Mutating a nanobody against 3-oxoacyl-[acyl-carrier-protein] reductase

The target is 3-oxoacyl-[acyl-carrier-protein] reductase from Sporosarcina newyorkensis, possibly just one domain of it.

Target sequence: MSRLGKLLNKVAVVTGAAQGIGARISERLLEDGATVAMLDVNFDHLEQTANKLDPLGERVLALKCDVADQTDVKNTFSTIYEKLGKIDILINNAGITRDAFLPLVKCFVRRKDTYYDLLSE

Starting nanobody, numbered sequentially rather than by an antibody scheme: QVKLEESGGGSVQAGGSLRLSCAASGHTSRNRTMGWFRQVPGKEREGVARIMVRSKFIWYADSVRDRFTISQDNAKNTVYLQMNSLKLEDTAIYYCTLIADGDDDDDDDIEVWGQGTQVTVSS

Predicted structure:
């Protein structure tokens, strides 16, 4: 498969995406052809990272989201669904547990087993 | 079963233009991606341009950016590739592609390739 074929029709969401592991995962998903919604509470850093990874704005949707705010999470995921039509992959790299986060967003995620929690103890 | 009908290839002098069309028939998800790959004989296929039909996000390979434009007519389930300022290195077989969500949330994407359309650019 070409470098663009592996995730060509996939939409991924990465929380905590402004820097660190979240940014690197976002980069790898883009390299594999995915469209990526990058979420972070620090929008200034997020926008800088998103512009670096996708300078033409073709495949990244950068959104400010405080994952500790349930209303913000629901509104943000509704916006992602509205703009991108689906969510195939969810990478939770922000500091919220799966038990608190997944019920808020489960209705938007197309594949229920495609949730990755990168929180470490 | 999804089928792709390609048209618009041919020969043109360098600097000229061609327009490729690709019409999809059969049932597909709204969450589908259509576009083109191209292949020079003896080399690997490479992506040229694609559009995510629902979100309208568009990607172009760097080698064709600003010269090629992909667009869609959803009423006809058709995408177009306008190829301007063609160069000798654009000579290739151009394959329309469609990738759509599977019928089931757990199914792999459906991937369909057209037969290929020759584009030849001469000096």
């Amino acid at each position: 498969m070409s470098r663009l074929g592996k995730l060509l029709n996939k939409v991924a969401v990465v929380t905590g995406a402004a820097q660190g592991i979240g940014a690197r995962i976002s980069e790898r998903l883009l390299e594999d052809g995915a469209t990526v919604a990058m979420l972070d509470v620090n929008f200034d850093h997020l926008e800088q990272t998103a512009n670096k990874l996708d300078p033409l704005g073709e495949r990244v949707l950068a959104l400010k989201c405080d994952v500790a705010d349930q209303t913000d999470v629901k509104n943000t995921f509704s916006t992602i669904y509205e703009k991108l039509g689906k969510i195939d992959i969810l990478i939770n790299n922000a500091g919220i547990t799966r038990d608190a986060f997944l019920p808020l967003v489960k209705c938007f995620v197309r594949r229920k087993d495609t949730y990755y929690d990168l929180l470490s103890e | 079963q999804v089928k792709l009908e390609e048209s618009g290839g041919g020969s043109v002098q360098a600097g000229g233009s061609l327009r490729l069309s690709c019409a999809a028939s059969g049932h597909t998800s709204r969450n589908r991606t259509m576009g083109w790959f191209r292949q020079v004989p003896g080399k690997e296929r490479e992506g040229v341009a694609r559009i995510m039909v629902r979100s309208k996000f568009i990607w172009y390979a760097d080698s064709v950016r600003d010269r090629f434009t992909i667009s869609q007519d959803n009423a006809k389930n058709t995408v177009y590739l306008q190829m301007n300022s063609l160069k000798l290195e654009d000579t290739a077989i151009y394959y329309c592609t469609l990738i759509a969500d599977g019928d089931d949330d757990d199914d792999d994407d459906i991937e369909v390739w057209g037969q290929g359309t020759q584009v030849t650019v001469s000096s």

All structures here are computed, and every verdict on binding comes from a predicted interface score rather than a measurement.

The first candidate carries T28I, R54P and K56N, and is predicted to be neutral. Binder positions 28 and 56 have no lasting contact before or after. In CDR2, R54 lies against target G85 and hydrogen bonds to its backbone, while proline does neither. The nanobody shifts, trading backbone hydrogen bonds to target N9 for bonds to the backbone of target E82 and K83, which may roughly compensate. The parent sequence is kept.

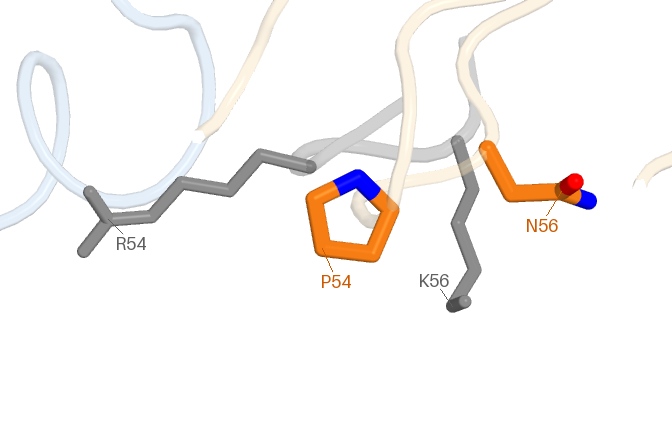
R54P and K56N, with the old binder laid onto the new pose, old side chains gray and new ones orange; target residues, blue in other close-ups, are too distant to draw. These views use one predicted model apiece and draw its polar contacts as dashes; the discussion ignores those that don't recur across predictions.

With R50D and I58M, the modelled interface improves. Binder R50 touches target L8 and hydrogen bonds to the backbone of target G33, but it also holds a positive charge near target R59. Aspartate turns that repulsion into a salt bridge. Binder position 58 only grazes target E58 with either side chain, so the charge reversal is the likelier cause, though it is not tested alone. Both mutations enter the parent sequence.

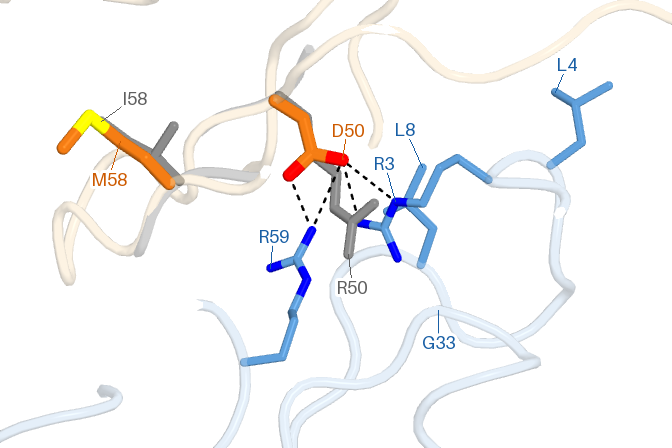
R50D and I58M, with target R3, L4, L8, G33 and R59.

The combination of D50P, D103P and D109L is predicted to be strongly deleterious and is dropped. No reliable pose emerges, so only the old contacts can guide us. Binder D50 pairs with target R59 and binder D109 with target K10, while D103 has no steady partner. Removing both salt bridges is a plausible cause, and the prolines may also distort the backbone.

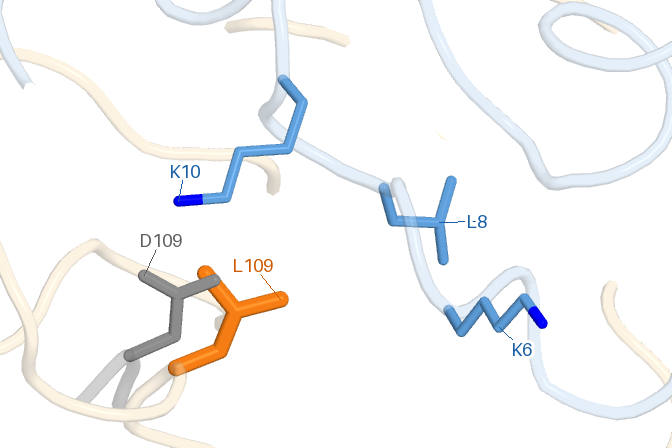
D109L, with target K6, L8 and K10.

Next come R32L, R54Q and S55E, which are far inferior by the score and leave the binder's placement uncertain. In the parent sequence, which stays, these positions brush target N9, rest on G85 and rest on L84, respectively. A glutamate at 55 may sit badly by the end of that target helix, where backbone carbonyls favor hydrogen bond donors over negative charge.

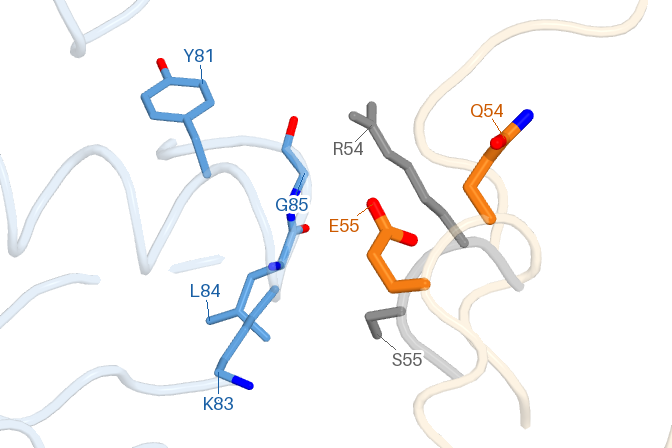
S55E and R54Q, with target Y81, K83, L84 and G85.

M52R, R54N and G102E together are predicted to be beneficial. Binder M52 lies against target T35, whereas arginine donates a hydrogen bond to the backbone of target N9, despite the like charge of target K86 nearby. Binder N54 gives up the contact with target G85, and E102 has no steady partner. Elsewhere, binder T33 gains packing with target L8 and binder S55 loses it with L84. The new contacts may outweigh those lost, and all three mutations are carried forward.

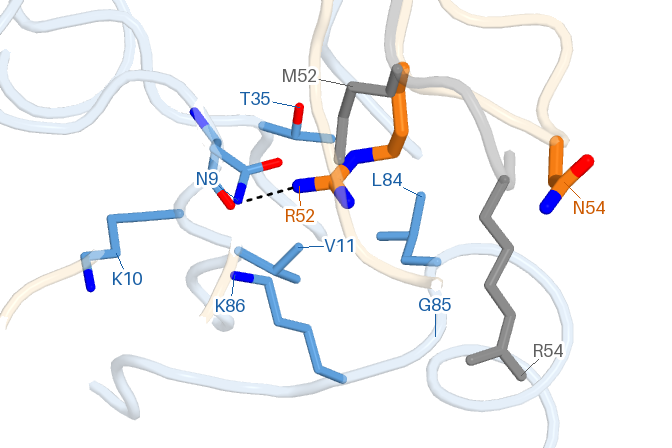
M52R and R54N, with target residues including N9, T35, G85 and K86.

After I99P and D101Y in CDR3, the modelled interface deteriorates sharply, with no dependable pose. Binder I99 covers target L4, L8 and N9, and binder D101 forms salt bridges with target K86 and R110. Tyrosine cannot replace that charge, and proline may reshape the base of the loop. Either could explain the result, and neither is kept.

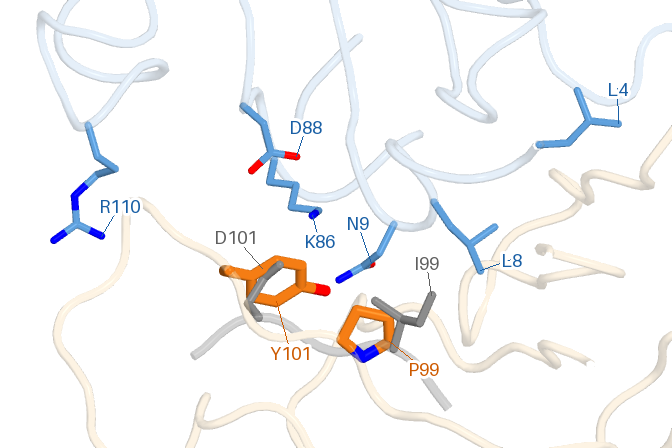
D101Y and I99P, with target L4, L8, N9, K86, D88 and R110.

A candidate with T33E, F57D and M58K is far inferior by the score and is discarded. It cannot be placed with confidence. In the parent sequence, binder T33 hydrogen bonds to target N9, and binder F57 lies across target T35, R59 and L84, while M58 hardly reaches the target. Putting carboxylates into two packed sites probably carries a heavy desolvation cost.

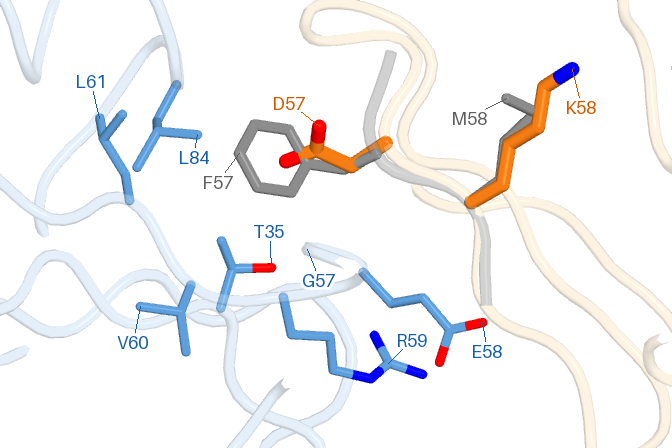
F57D and M58K laid onto the earlier design's pose, with target residues including T35, E58, R59 and L84.

The pair D50Q and D106E is predicted to be deleterious. Binder Q50 touches target L8 but loses the salt bridge to target R59, and contacts around target L4 and E58 rearrange. Binder E106 gains a salt bridge to target R111, which apparently does not make up the difference. The parent sequence stands.

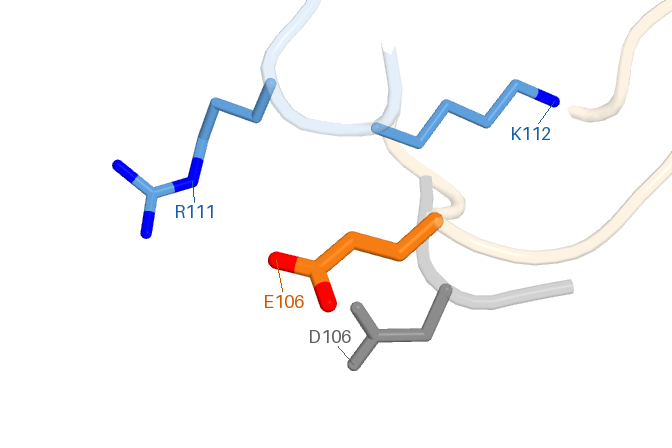
D106E, with target R111 and K112.

With S55A, F57M and D105E, the modelled interface is essentially unchanged. Binder M57 keeps the contacts with target T35 and R59 but lets go of L84, which binder A55 now touches. Binder E105 adds a backbone hydrogen bond to target R111. The hydrophobic coverage seems merely redistributed, and the mutations are not adopted.

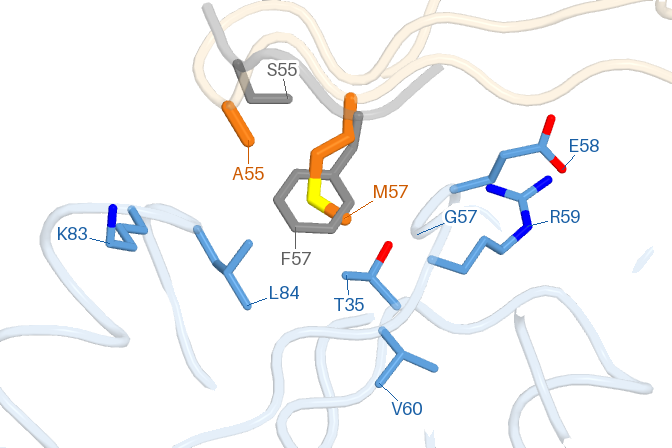
F57M and S55A, with target residues including T35, R59, K83 and L84.

S55P, D105N and D108G are predicted to be strongly deleterious and are set aside. Their own contacts explain little: binder position 55 loses a faint touch on target K83, 105 still skims target R110 and R111, and 108 stays free. Elsewhere, hydrogen bonds from binder R52 to target N9 and from binder Y60 to target E58 disappear. Proline and glycine may be altering the loop conformations.

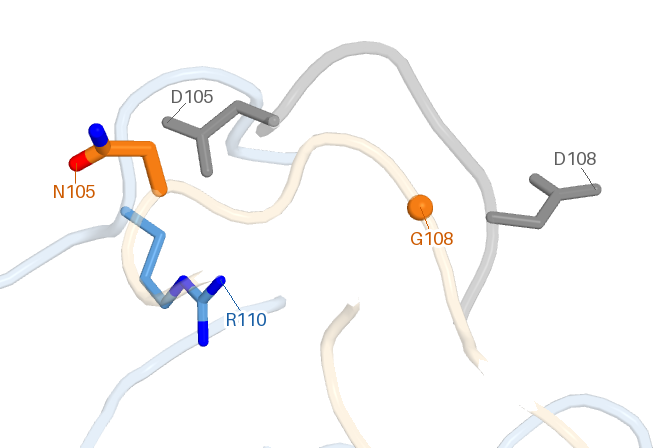
D105N and D108G, with the old binder laid onto the new pose and target R110 drawn.

The next candidate, R32S, S55R and D105N, is superior by the score. Where binder S55 only brushes target K83, arginine lies against target L84 and hydrogen bonds to the backbone of target E82. A long, positive donor should suit this helix end. Binder S32 remains marginal at target N9 and N105 has no steady contact, so R55 is the likeliest contributor. The same two hydrogen bonds are lost as in the previous candidate, suggesting that they are dispensable. This becomes the parent sequence.

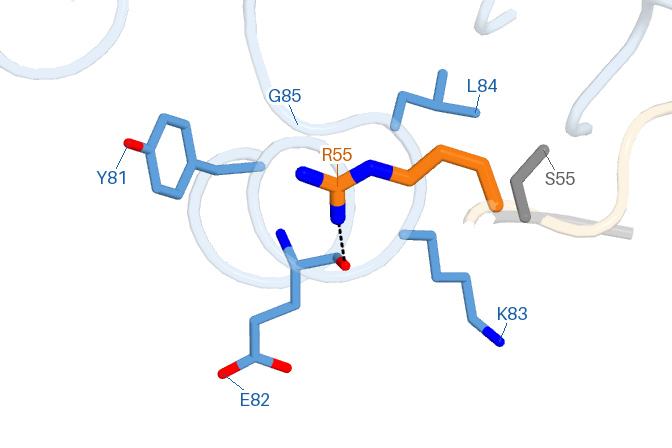
S55R, with target Y81, E82, K83, L84 and G85.

On introducing S32W and N105E, the modelled interface deteriorates. The tryptophan, like the serine, scarcely meets target N9, and the glutamate gains a contact with target R111. These contacts do not account for the decline. Neither mutation is retained.

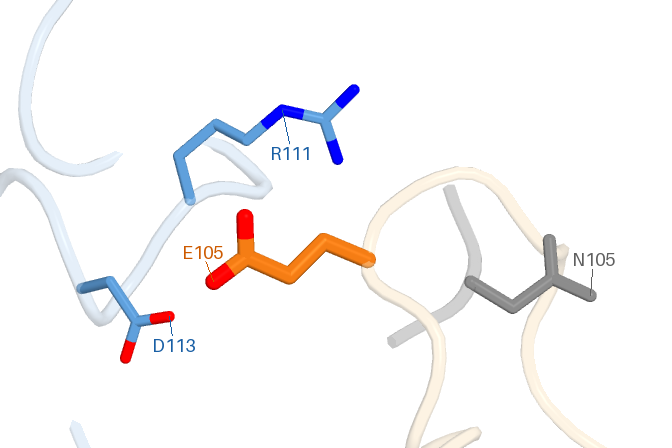
N105E, with target R111 and D113.

R55A with N105E is far inferior by the score, so the parent sequence stays. Binder A55 loses the hydrogen bond to target E82 and only grazes K83 and L84, while binder E105 again rests on target R111. The previous candidate shares N105E and falls less far, which supports a real contribution from R55.

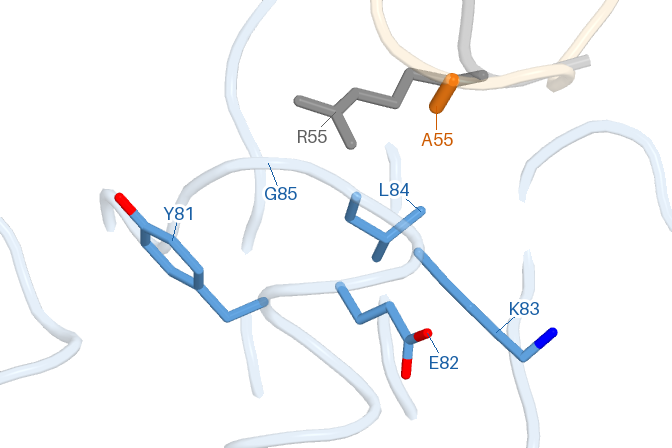
R55A, with target Y81, E82, K83, L84 and G85.

S32Y, D50R and D107E are predicted to be strongly deleterious, give no trustworthy pose and are dropped. Arginine at binder position 50 would restore the repulsion with target R59. The starting nanobody does find a pose with R50, however, so other changes may matter too. Binder D107 makes a backbone hydrogen bond to target R111 that could be disturbed, whereas S32 has little contact to lose.

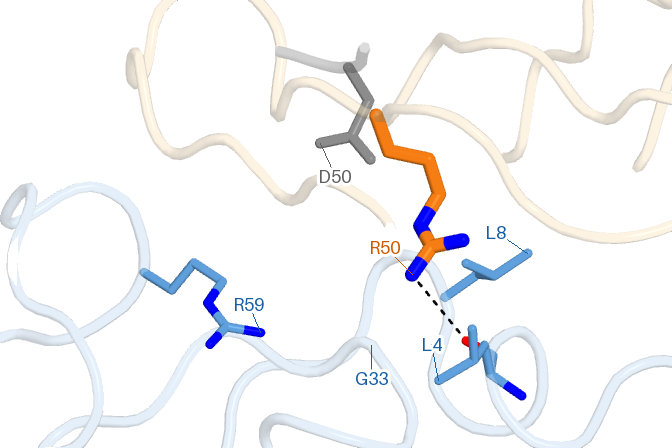
D50R, with target L4, L8, G33 and R59.

Combining S32W, N105E and D108P gives a candidate that is inferior by the score and is not kept. Binder W32 hardly touches target N9, E105 leans on target R110, and position 108 remains free. S32W and N105E also decline without the proline, so it need not be responsible, but the contacts offer no clear cause.

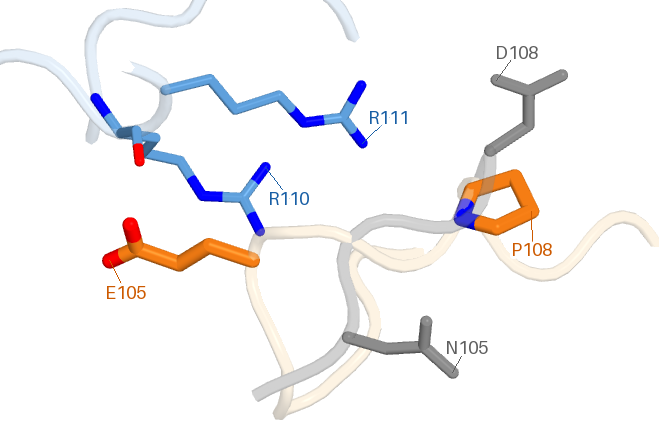
N105E and D108P, with the old binder laid onto the new pose and target R110 and R111 drawn.

The best design overall carries R32S, R50D, M52R, R54N, S55R, I58M, G102E and D105N. It is far superior to the start by the score, and its interface is predicted with moderate confidence.

Final sequence: QVKLEESGGGSVQAGGSLRLSCAASGHTSRNSTMGWFRQVPGKEREGVADIRVNRKFMWYADSVRDRFTISQDNAKNTVYLQMNSLKLEDTAIYYCTLIADEDDNDDDDIEVWGQGTQVTVSS

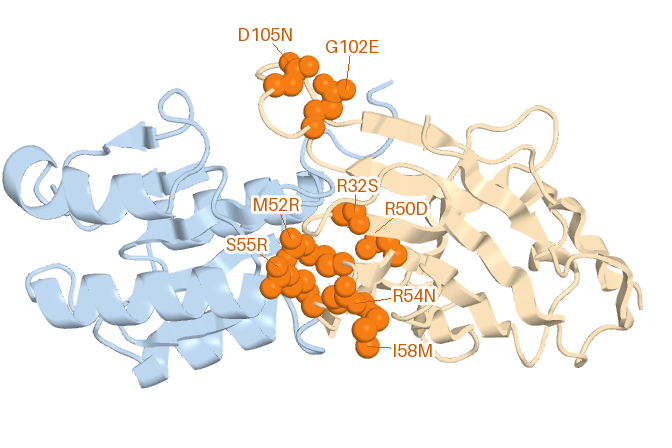
The whole final complex, with the target pale blue, the binder pale orange and side chains that differ from the start as orange spheres.

The predictions favor acidic binder residues facing this target's basic side chains. The best supported is D50 against target R59, since every candidate that replaces it fares worse, although always alongside other mutations. The final model also pairs binder D101 with target K86 and R110, binder D109 with target K10, and binder E111 with target R3. Positive residues are favored where they meet an acceptor: binder R55 at the backbone of target E82, binder R52 at the backbone of target L84 in the final model, and framework R65 at target E58.

Between these charges, the predictions favor keeping the small, polar T33 on target N9, the aliphatic I99 against that same residue, and W59 over target E58 and R59. Binder position 57 suits a large hydrophobic side chain over target T35 and R59, with methionine tolerated in place of phenylalanine in one combination. They disfavor candidates with acids at binder positions 33, 55 or 57, prolines at 50, 55 or 99, a return to arginine at 50, or bulky hydrophobic residues at 32, though each of these warnings rests on mutations made in groups.